# A nanobody interface with ribosomal protein bL21

The target is the bacterial large ribosomal subunit protein bL21.

Target sequence: MYAVIVSGGKQHRVKEGETLKLEKLEVETGGSVEFDRVLLVANGDDVKVGAPVVEGAKVTAEVVSHGRHDKVNIIKFRRRKHHMKRQGHRQWFTEVKITGIQG

Starting nanobody, numbered sequentially rather than by an antibody scheme: EVQLVESGGGLVQPGGSLRLSCAASGFTFSYYNMSWVRQAPGKGLEWVATINHNGRDAYYVDSVKGRFTISRDNAKKSLYLQMNSLRAEDTAVYYCAREVITYHDYGEPERRYHRGQGTLVTVSS

In silico complex, binder last:
């Protein structure tokens, strides 16, 4: 069973018990979070697709930690003519453990 | 609907012990971290302890570390607080609480907070 949720403007496929990094959440370590913007819930062959969300679905998680991503290496441009300003910005993330999928 | 019912409070002398219980219903208990909070007379709510969804990790406010133990039994949908070496400053109404931050869309997250009616603990000579 898995679901697709939206967090930080990005879609994440999640399963119960999975740990994943999300864009920073304003929840202290050990806090419970819910995501009720669920785009899809798949339980074997039973797939519910949202329009745009699956009504009544939610995903629950526990905040495990907060951290910063490593710097993005901007030296690896492949095509020489495109001048792209890329900031070596370290983004905060929140690591969560999925505790349940309801849908 | 979320229901939390605390019990086990009473009058106890300093240095004594009490065990609080909380019966939970109306939600999947094992999905959520649970907390104890307390309110002393004339004061605001103070966070006491939190235990994670599977009971493997626990966190405490400094003033109760080494004296209080939070635990849970997911099969019984129950939360517990073992309170030892009680002090007068521990006098309060103790609440079983579930706090969840719900992320809907790009909007502001919603804080959803539920607690029971509380159980009074009085620590007095």
């Amino acid at each position: 069973m898995y679901a697709v949720i939206v967090s930080g403007g990005k879609q994440h496929r999640v399963k119960e018990g999975e740990t994943l990094k999300l864009e920073k959440l304003e929840v202290e370590t050990g806090g419970s979070v819910e995501f009720d913007r669920v785009l899809l819930v798949a339980n074997g062959d039973d797939v519910k697709v949202g329009a745009p969300v699956v009504e009544g679905a939610k995903v629950t998680a526990e905040v495990v930690s907060h951290g910063r991503h490593d710097k993005v290496n901007i030296i690896k441009f492949r095509r020489r003519k495109h001048h792209m300003k890329r900031q070596g910005h370290r983004q905060w993330f929140t690591e969560v453990k999925i505790t349940g999928i309801q849908g | 609907e979320v229901q939390l019912v605390e019990s086990g409070g009473g009058l106890v002398q300093p240095g004594g012990s009490l065990r609080l219980s909380c019966a939970a219903s109306g939600f999947t208990f094992s999905y959520y971290n649970m907390s104890w909070v307390r309110q002393a007379p004339g004061k605001g709510l103070e966070w006491v302890a939190t235990i994670n969804h599977n009971g493997r990790d626990a966190y405490y406010v400094d003033s109760v570390k080494g004296r209080f133990t939070i635990s849970r039994d997911n099969a019984k949908k129950s939360l517990y607080l073992q309170m030892n070496s009680l002090r007068a400053e521990d006098t309060a109404v103790y609440y079983c609480a579930r706090e969840v931050i719900t992320y809907h869309d790009y909007g502001e997250p919603e804080r959803r907070y539920h607690r029971g009616q509380g159980t009074l603990v009085t620590v007095s000579s």

All structures and binding outcomes described here are computed, and none comes from a measurement.

## The binder's loops on the target's strands

The first variant carries H53Y, in CDR2, and its predicted affinity for the target increases. The binder's His53 hydrogen-bonds to target Glu62 and rests against target Thr99. Tyrosine gives up that bond but lies across Glu62, Lys97 and Thr99, while binder Asn33 stops leaning on Glu62. The broader ring probably suits this patch because even charged side chains have carbon stems to cover. H53Y is carried forward.

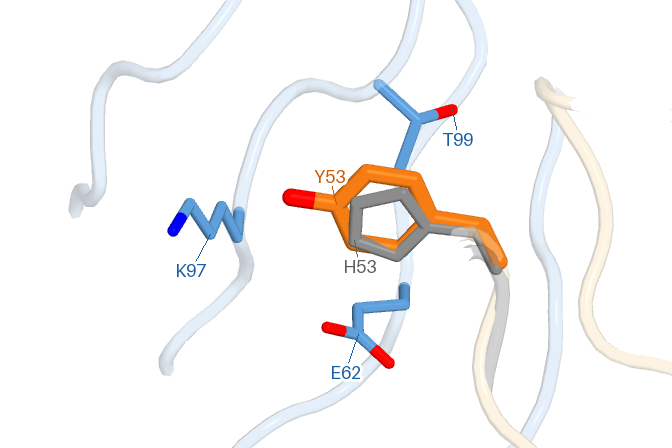
H53Y beside target Glu62, Lys97 and Thr99, with the old side chain in gray, the new one in orange and target residues in blue. These views use one predicted model apiece and draw its polar contacts as dashes; the text counts only contacts that most of the models share.

Grafting the CDR3 mutation T102Y onto the best design so far loosens its predicted grip. Binder Thr102 both touches and hydrogen-bonds to target Glu34. Tyrosine keeps only the touch, and binder Tyr32 loses its own packing against Glu34. That second loss suggests that a large ring crowds a spot shared by several binder side chains. Thr102 stays.

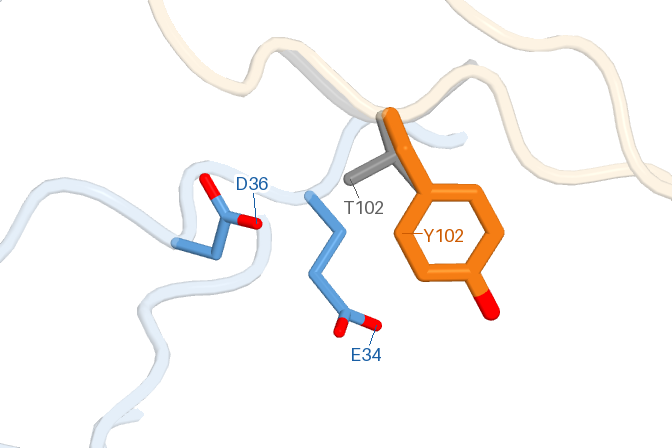
T102Y with target Glu34 and Asp36.

With Y31F in CDR1 and E99D in CDR3, the binder is predicted to rank alongside the best design so far. Binder Tyr31 lies against target Thr60, Thr99, Gly100 and Gln102; phenylalanine lies against target Thr60, Gly100 and Ile101. Both hydrogen-bond to Thr99 through their backbone, so the hydroxyl looks dispensable. At binder position 99, either acid only grazes target Ser32. Neither mutation is kept.

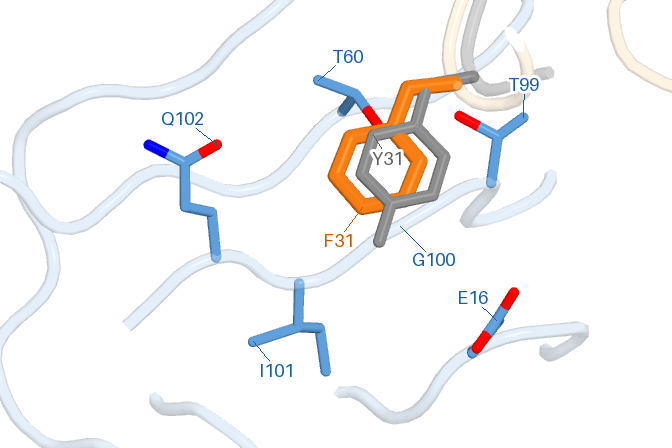
Y31F among target Thr60, Thr99, Gly100, Ile101 and Gln102.

N33Y in CDR1, combined with T102Y, leaves the predicted hold on the target far looser. Binder Asn33 makes hydrogen bonds to the backbone of target Gly30, to target Glu62 and, through its own backbone, to target Ser32. The variant cannot be placed reliably on the target, so its contacts are unknown. T102Y alone costs less, which suggests that replacing the compact asparagine with a ring adds to the damage. The pair is dropped.

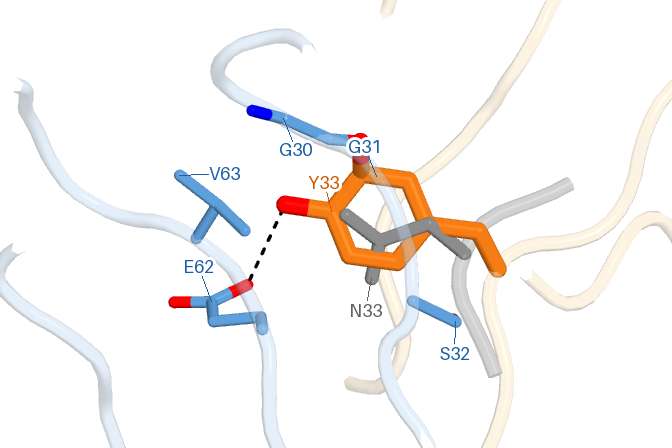
N33Y with target Gly30, Gly31, Ser32 and Glu62.

Computed affinity following Y53Q and T102N turns out much lower. The binder's Gln53 reaches only target Thr99, leaving Glu62 and Lys97 uncovered, while its Asn102 keeps both the bond and the packing with target Glu34. Elsewhere, hydrogen bonds from binder Tyr32 to target Lys58 and from binder Asn33 to Glu62 disappear. Binder His104 no longer rests on target Asp36, and binder Arg112 ends up near the similarly charged Lys58. The disturbance is widespread and cannot be assigned to either mutation alone. Both are set aside.

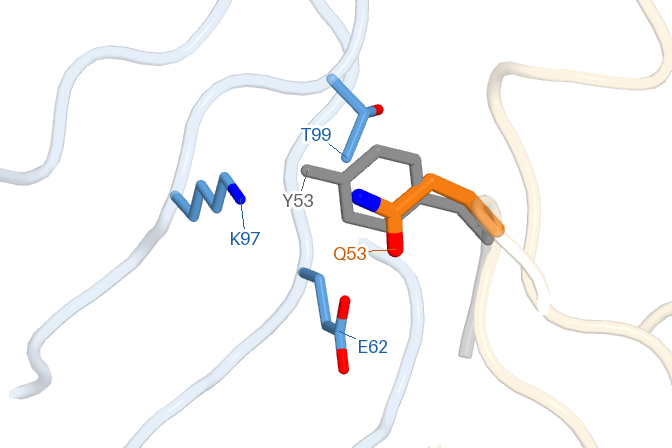
Y53Q with target Glu62, Lys97 and Thr99.

Introducing Y53E with the CDR3 mutation V100K is expected to lower binding sharply. In the best design so far, Tyr53 covers the target's Glu62 patch and Val100 sits against target Ser32, Val33 and Glu34. No trustworthy arrangement emerges for the variant. An acid beside Glu62 may be repelled, and a long lysine may fit poorly in the valine's place, but these effects cannot be separated. Neither mutation goes forward.

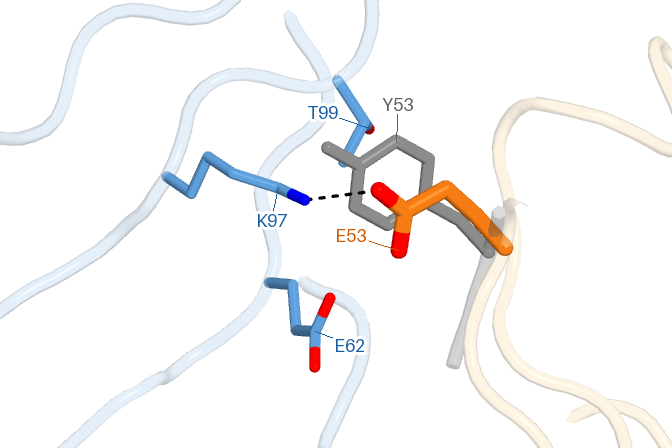
Y53E with target Glu62, Lys97 and Thr99.

The V100Y variant's predicted affinity decreases. Tyrosine keeps the valine's contacts with target Ser32 and Glu34 but misses Val33. Binder Tyr32 and Thr102 both lose their packing against Glu34, although Thr102 picks up target Asp36 and binder Tyr31 gains a hydrogen bond to the backbone of target Ile101. As at position 102, a bulky ring seems to unsettle the group around Glu34. Val100 stays.

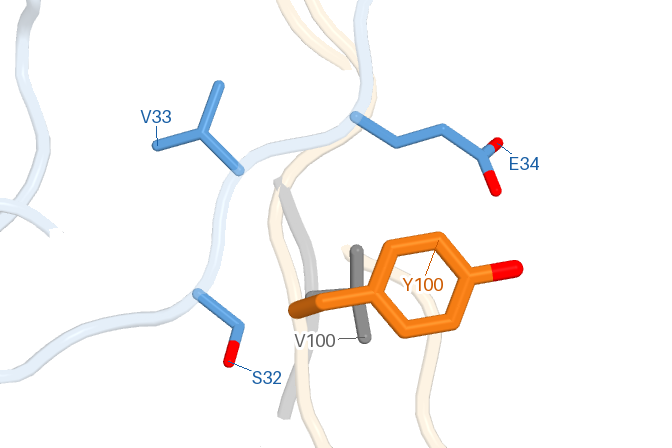
V100Y with target Ser32, Val33 and Glu34.

## CDR3 and the target's Leu25 to Glu28 loop

Adding D57N in CDR2 and I101V in CDR3 to the best design so far improves its modelled grip. Binder Val101, like the isoleucine, touches target Val27 and pairs backbone to backbone with target Ser32 and Glu34, as neighbouring strands do in a sheet. Neither Asp57 nor Asn57 holds a lasting contact in this comparison, so the contacts do not explain the gain. In the starting design, binder Asp57 lies near target Glu62, which makes relief of charge repulsion one possibility, but neither mutation is tested alone. Both are carried forward.

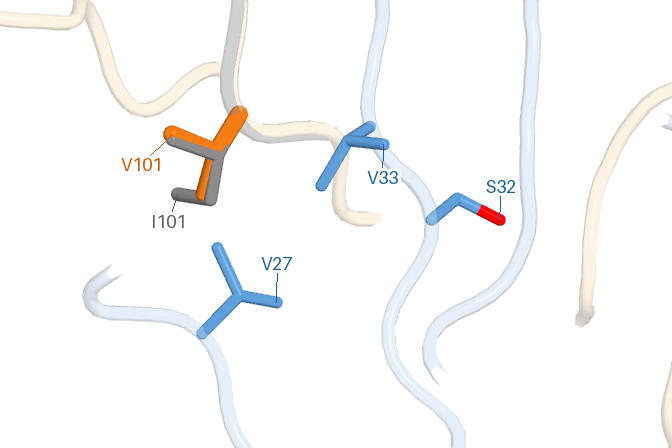
I101V with target Val27, Ser32 and Val33.

With E99K, the binder is predicted to rank above the best design so far. Binder Glu99, near the start of CDR3, sits close to Glu28 in a target loop, placing two negative charges together. Lysine forms a salt bridge with Glu28 instead. Binder Tyr31 loses touch with target Gln102, and binder Val100 with target Val33, but turning repulsion into attraction apparently outweighs both losses. This also fits the unchanged outcome of the variant containing E99D, which keeps the negative charge. E99K is carried forward.

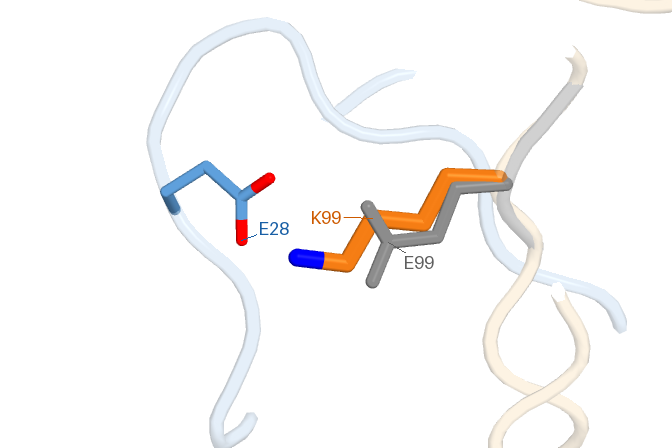
E99K with target Glu28.

Y113I leaves the binder's predicted hold about as it was. Position 113 lies late in CDR3, and neither tyrosine nor isoleucine makes a persistent contact with the target. Belonging to a CDR does not by itself put a residue in the interface. Tyr113 is retained.

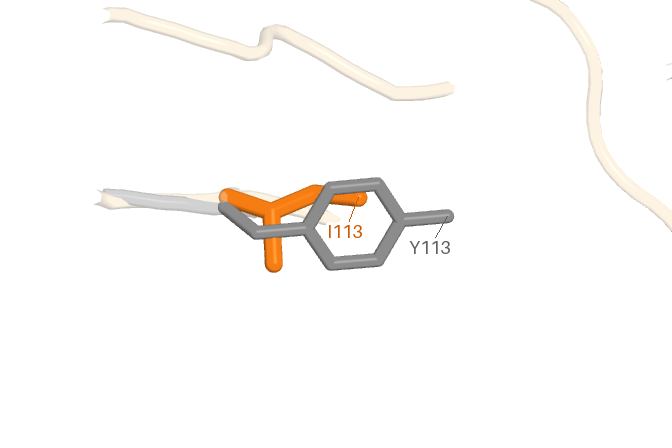
Y113I, with no target residue near enough to be drawn.

## CDR1 and the paired strand of CDR3

Modelled affinity following N33L in CDR1 and R111G in CDR3 turns out far lower. Binder Leu33 nestles against target Gly30 and Gly31 and keeps the backbone bond to target Ser32, but its hydrocarbon side chain cannot make the asparagine's bonds to Gly30 and Glu62. Glycine removes the bond from binder Arg111 to the backbone of target Glu26, and binder Lys99 loses its salt bridge to target Glu28. Added packing by binder Tyr31 and Val100 apparently cannot replace these polar links. Either mutation could be responsible, and both are dropped.

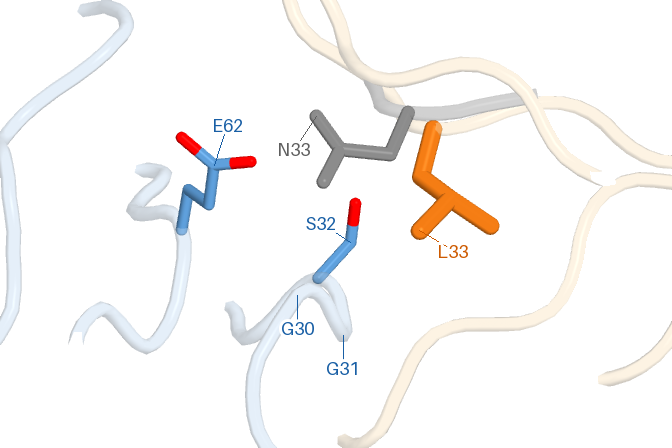
N33L with target Gly30, Gly31, Ser32 and Glu62.

Introducing Y31V is expected to leave binding essentially intact. Binder Tyr31 now rests on target Thr60 and Gly100, whereas valine rests on target Thr60 and Thr99. The backbone hydrogen bond to Thr99 persists. The aromatic ring therefore seems unnecessary, provided the backbone stays in place and the side chain reaches Thr60. The best design so far keeps Tyr31.

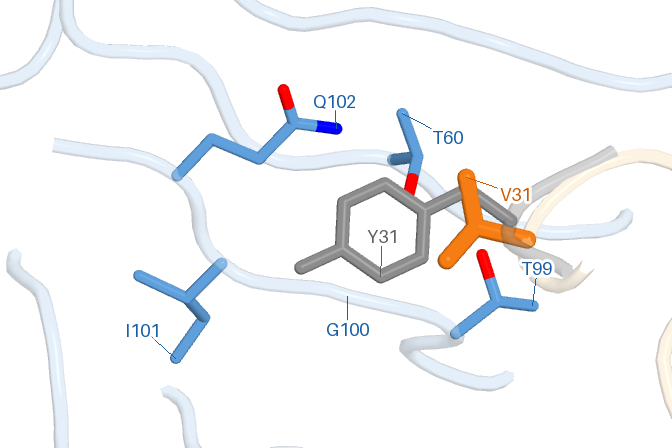
Y31V among target Thr60, Thr99, Gly100, Ile101 and Gln102.

For the variant with V101K and T102S, predicted affinity decreases. Binder Lys101 preserves the strand pairing and the contact with target Val27, and it gains a hydrogen bond to the backbone of target Glu26 while binder Arg111 loses its own. Binder Ser102 still bonds to target Glu34 but, lacking threonine's methyl group, no longer presses against Glu34 and Asp36. Either change could contribute, and neither is kept.

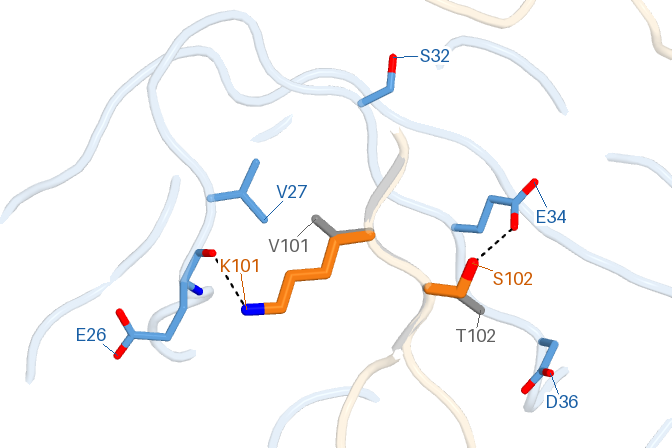
V101K and T102S with target Glu26, Val27, Ser32, Glu34 and Asp36.

Grafting V101K alone onto the best design so far also loosens its predicted grip, so the lysine is enough to cause a loss without T102S. Again it takes over the bond to target Glu26 from binder Arg111. Binder Tyr31, Tyr53 and Val100 gain contacts with target Gln102, Lys97 and Val33 respectively, without making up the difference. A plausible reading is that the new bond only replaces an existing one, while a charged side chain suits the hydrophobic target Val27 less well. Val101 stays.

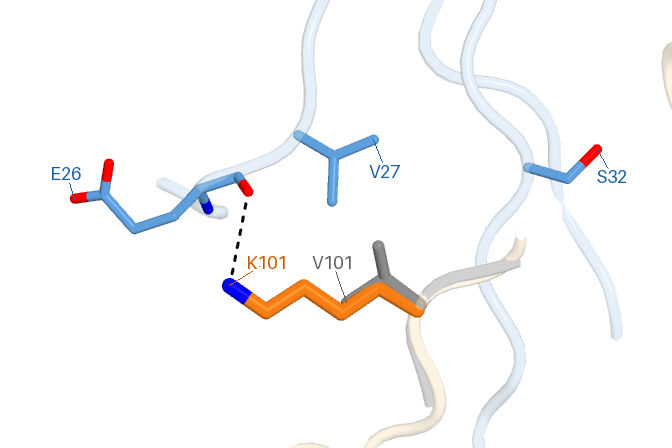
V101K with target Glu26, Val27 and Ser32.

T102I leaves the computed hold much as it was. Isoleucine stays against target Glu34 but gives up threonine's hydrogen bond to it and the contact with target Asp36. Compare T102Y, which loses the same bond and ranks lower. Isoleucine and threonine both branch close to the backbone, so size and shape probably matter more here than the hydroxyl. Thr102 is retained.

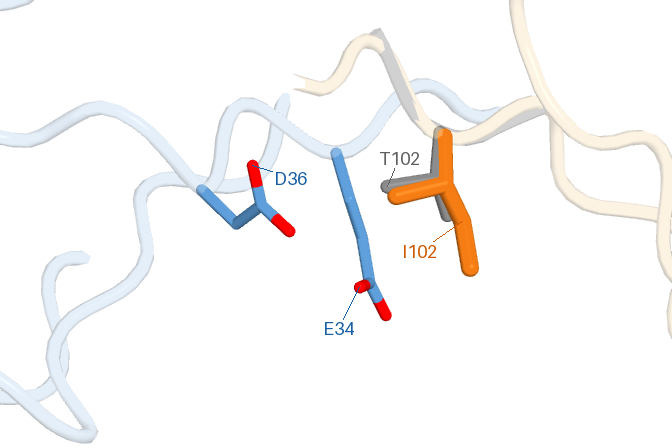
T102I with target Glu34 and Asp36.

Predicted affinity following the CDR1 mutations Y32R and N33E turns out much lower. Binder Tyr32 hydrogen-bonds to target Glu34 and Lys58 and lies against Glu34 and Thr60, while binder Asn33 links target Gly30, Ser32 and Glu62. The variant has no dependable modelled position from which to read new contacts. Arginine near Lys58 and glutamate near Glu62 could each meet a like charge, though their separate effects are unknown. Both are discarded.

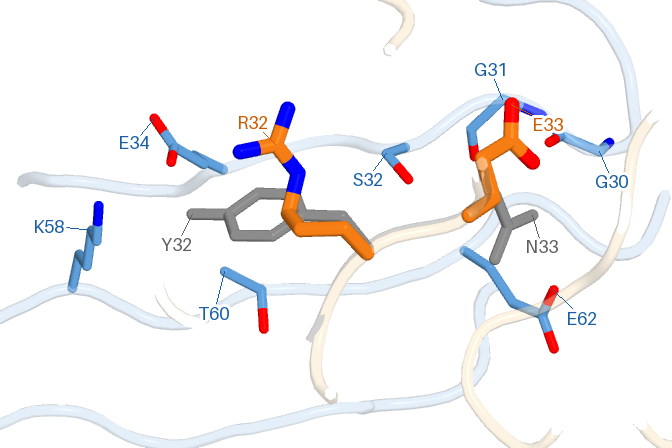
Y32R and N33E laid onto the earlier design's pose, with target Gly30, Ser32, Glu34, Lys58, Thr60 and Glu62.

With Y31H, the binder is expected to rank level with the best design so far. Histidine reproduces the tyrosine's contacts with target Thr60 and Gly100 and its backbone bond to target Thr99. Together with the phenylalanine and valine variants, this points to a tolerant position, probably because its hydrogen bond does not use the side chain. Tyr31 stays.

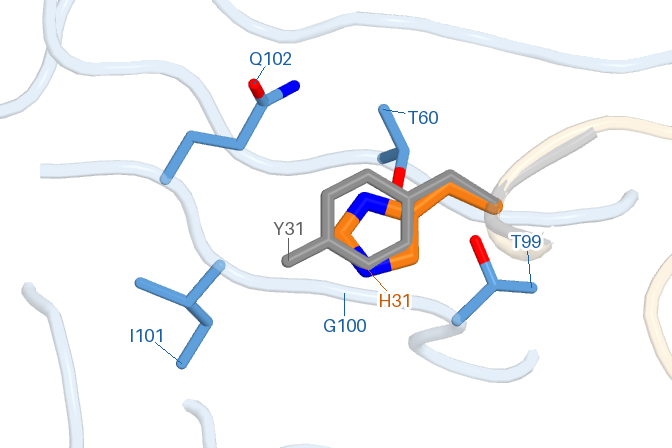
Y31H among target Thr60, Thr99, Gly100, Ile101 and Gln102.

Introducing D105Q in CDR3 is predicted to leave binding about the same. Binder Asp105 lies against target Arg37, a loop residue, and forms a salt bridge with it. Glutamine keeps the contact and loses the bridge. This charge pair may add little because water competes for both partners; unlike the bridge made by E99K, it does not replace a repulsion. Asp105 is retained.

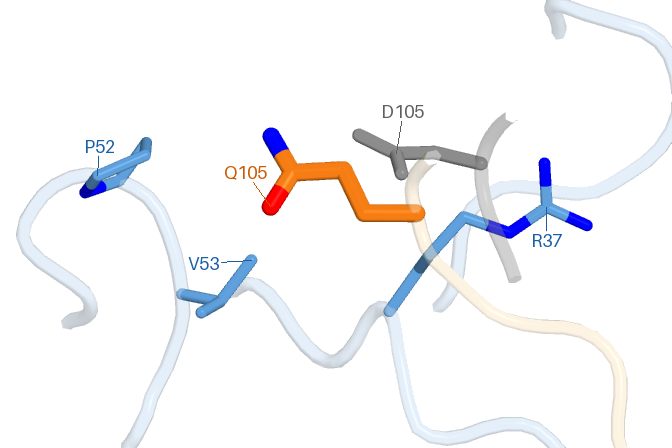
D105Q with target Arg37, Pro52 and Val53.

## The whole interface

The best design overall carries H53Y, D57N, E99K and I101V. It is predicted to bind far better than the starting nanobody, and its interface is modelled with confidence.

Final sequence: EVQLVESGGGLVQPGGSLRLSCAASGFTFSYYNMSWVRQAPGKGLEWVATINYNGRNAYYVDSVKGRFTISRDNAKKSLYLQMNSLRAEDTAVYYCARKVVTYHDYGEPERRYHRGQGTLVTVSS

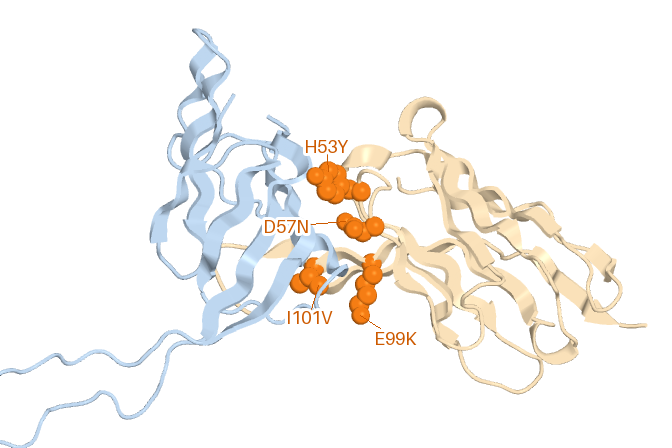
The final complex, with the target in pale blue, the binder in pale orange and the side chains that differ from the start as orange spheres.

The predictions favor a binder whose CDR3 pairs with the target's strand, using the backbones of Val101 and Tyr103 to bond to target Ser32, Glu34 and Asp36. Along this stretch they favor compact, branched side chains: valine at 100, a hydrophobic residue such as valine at 101, and threonine or isoleucine at 102. Binder Tyr103 also covers target Leu25, Val27, Val33 and Phe35, while binder His104 and Arg112 engage target Asp36 and Glu34 respectively. These three are never varied, so their roles rest on modelled contacts alone.

Around that strand, the predictions favor an aromatic ring at binder position 53, over target Glu62 and Thr99, and a positive charge at binder position 99, facing target Glu28. They also support keeping the binder's hydrogen-bonding Tyr32, Asn33 and Arg111, and its neutral Asn57, although these positions are changed only alongside other mutations. Binder positions 31, 105 and 113 tolerate the replacements tried.

The choices to avoid, by these predictions, are large rings at binder positions 100 and 102, lysine at 101, an acid facing target Glu28, and combinations that strip away the ring at 53 or the hydrogen bonds of Asn33.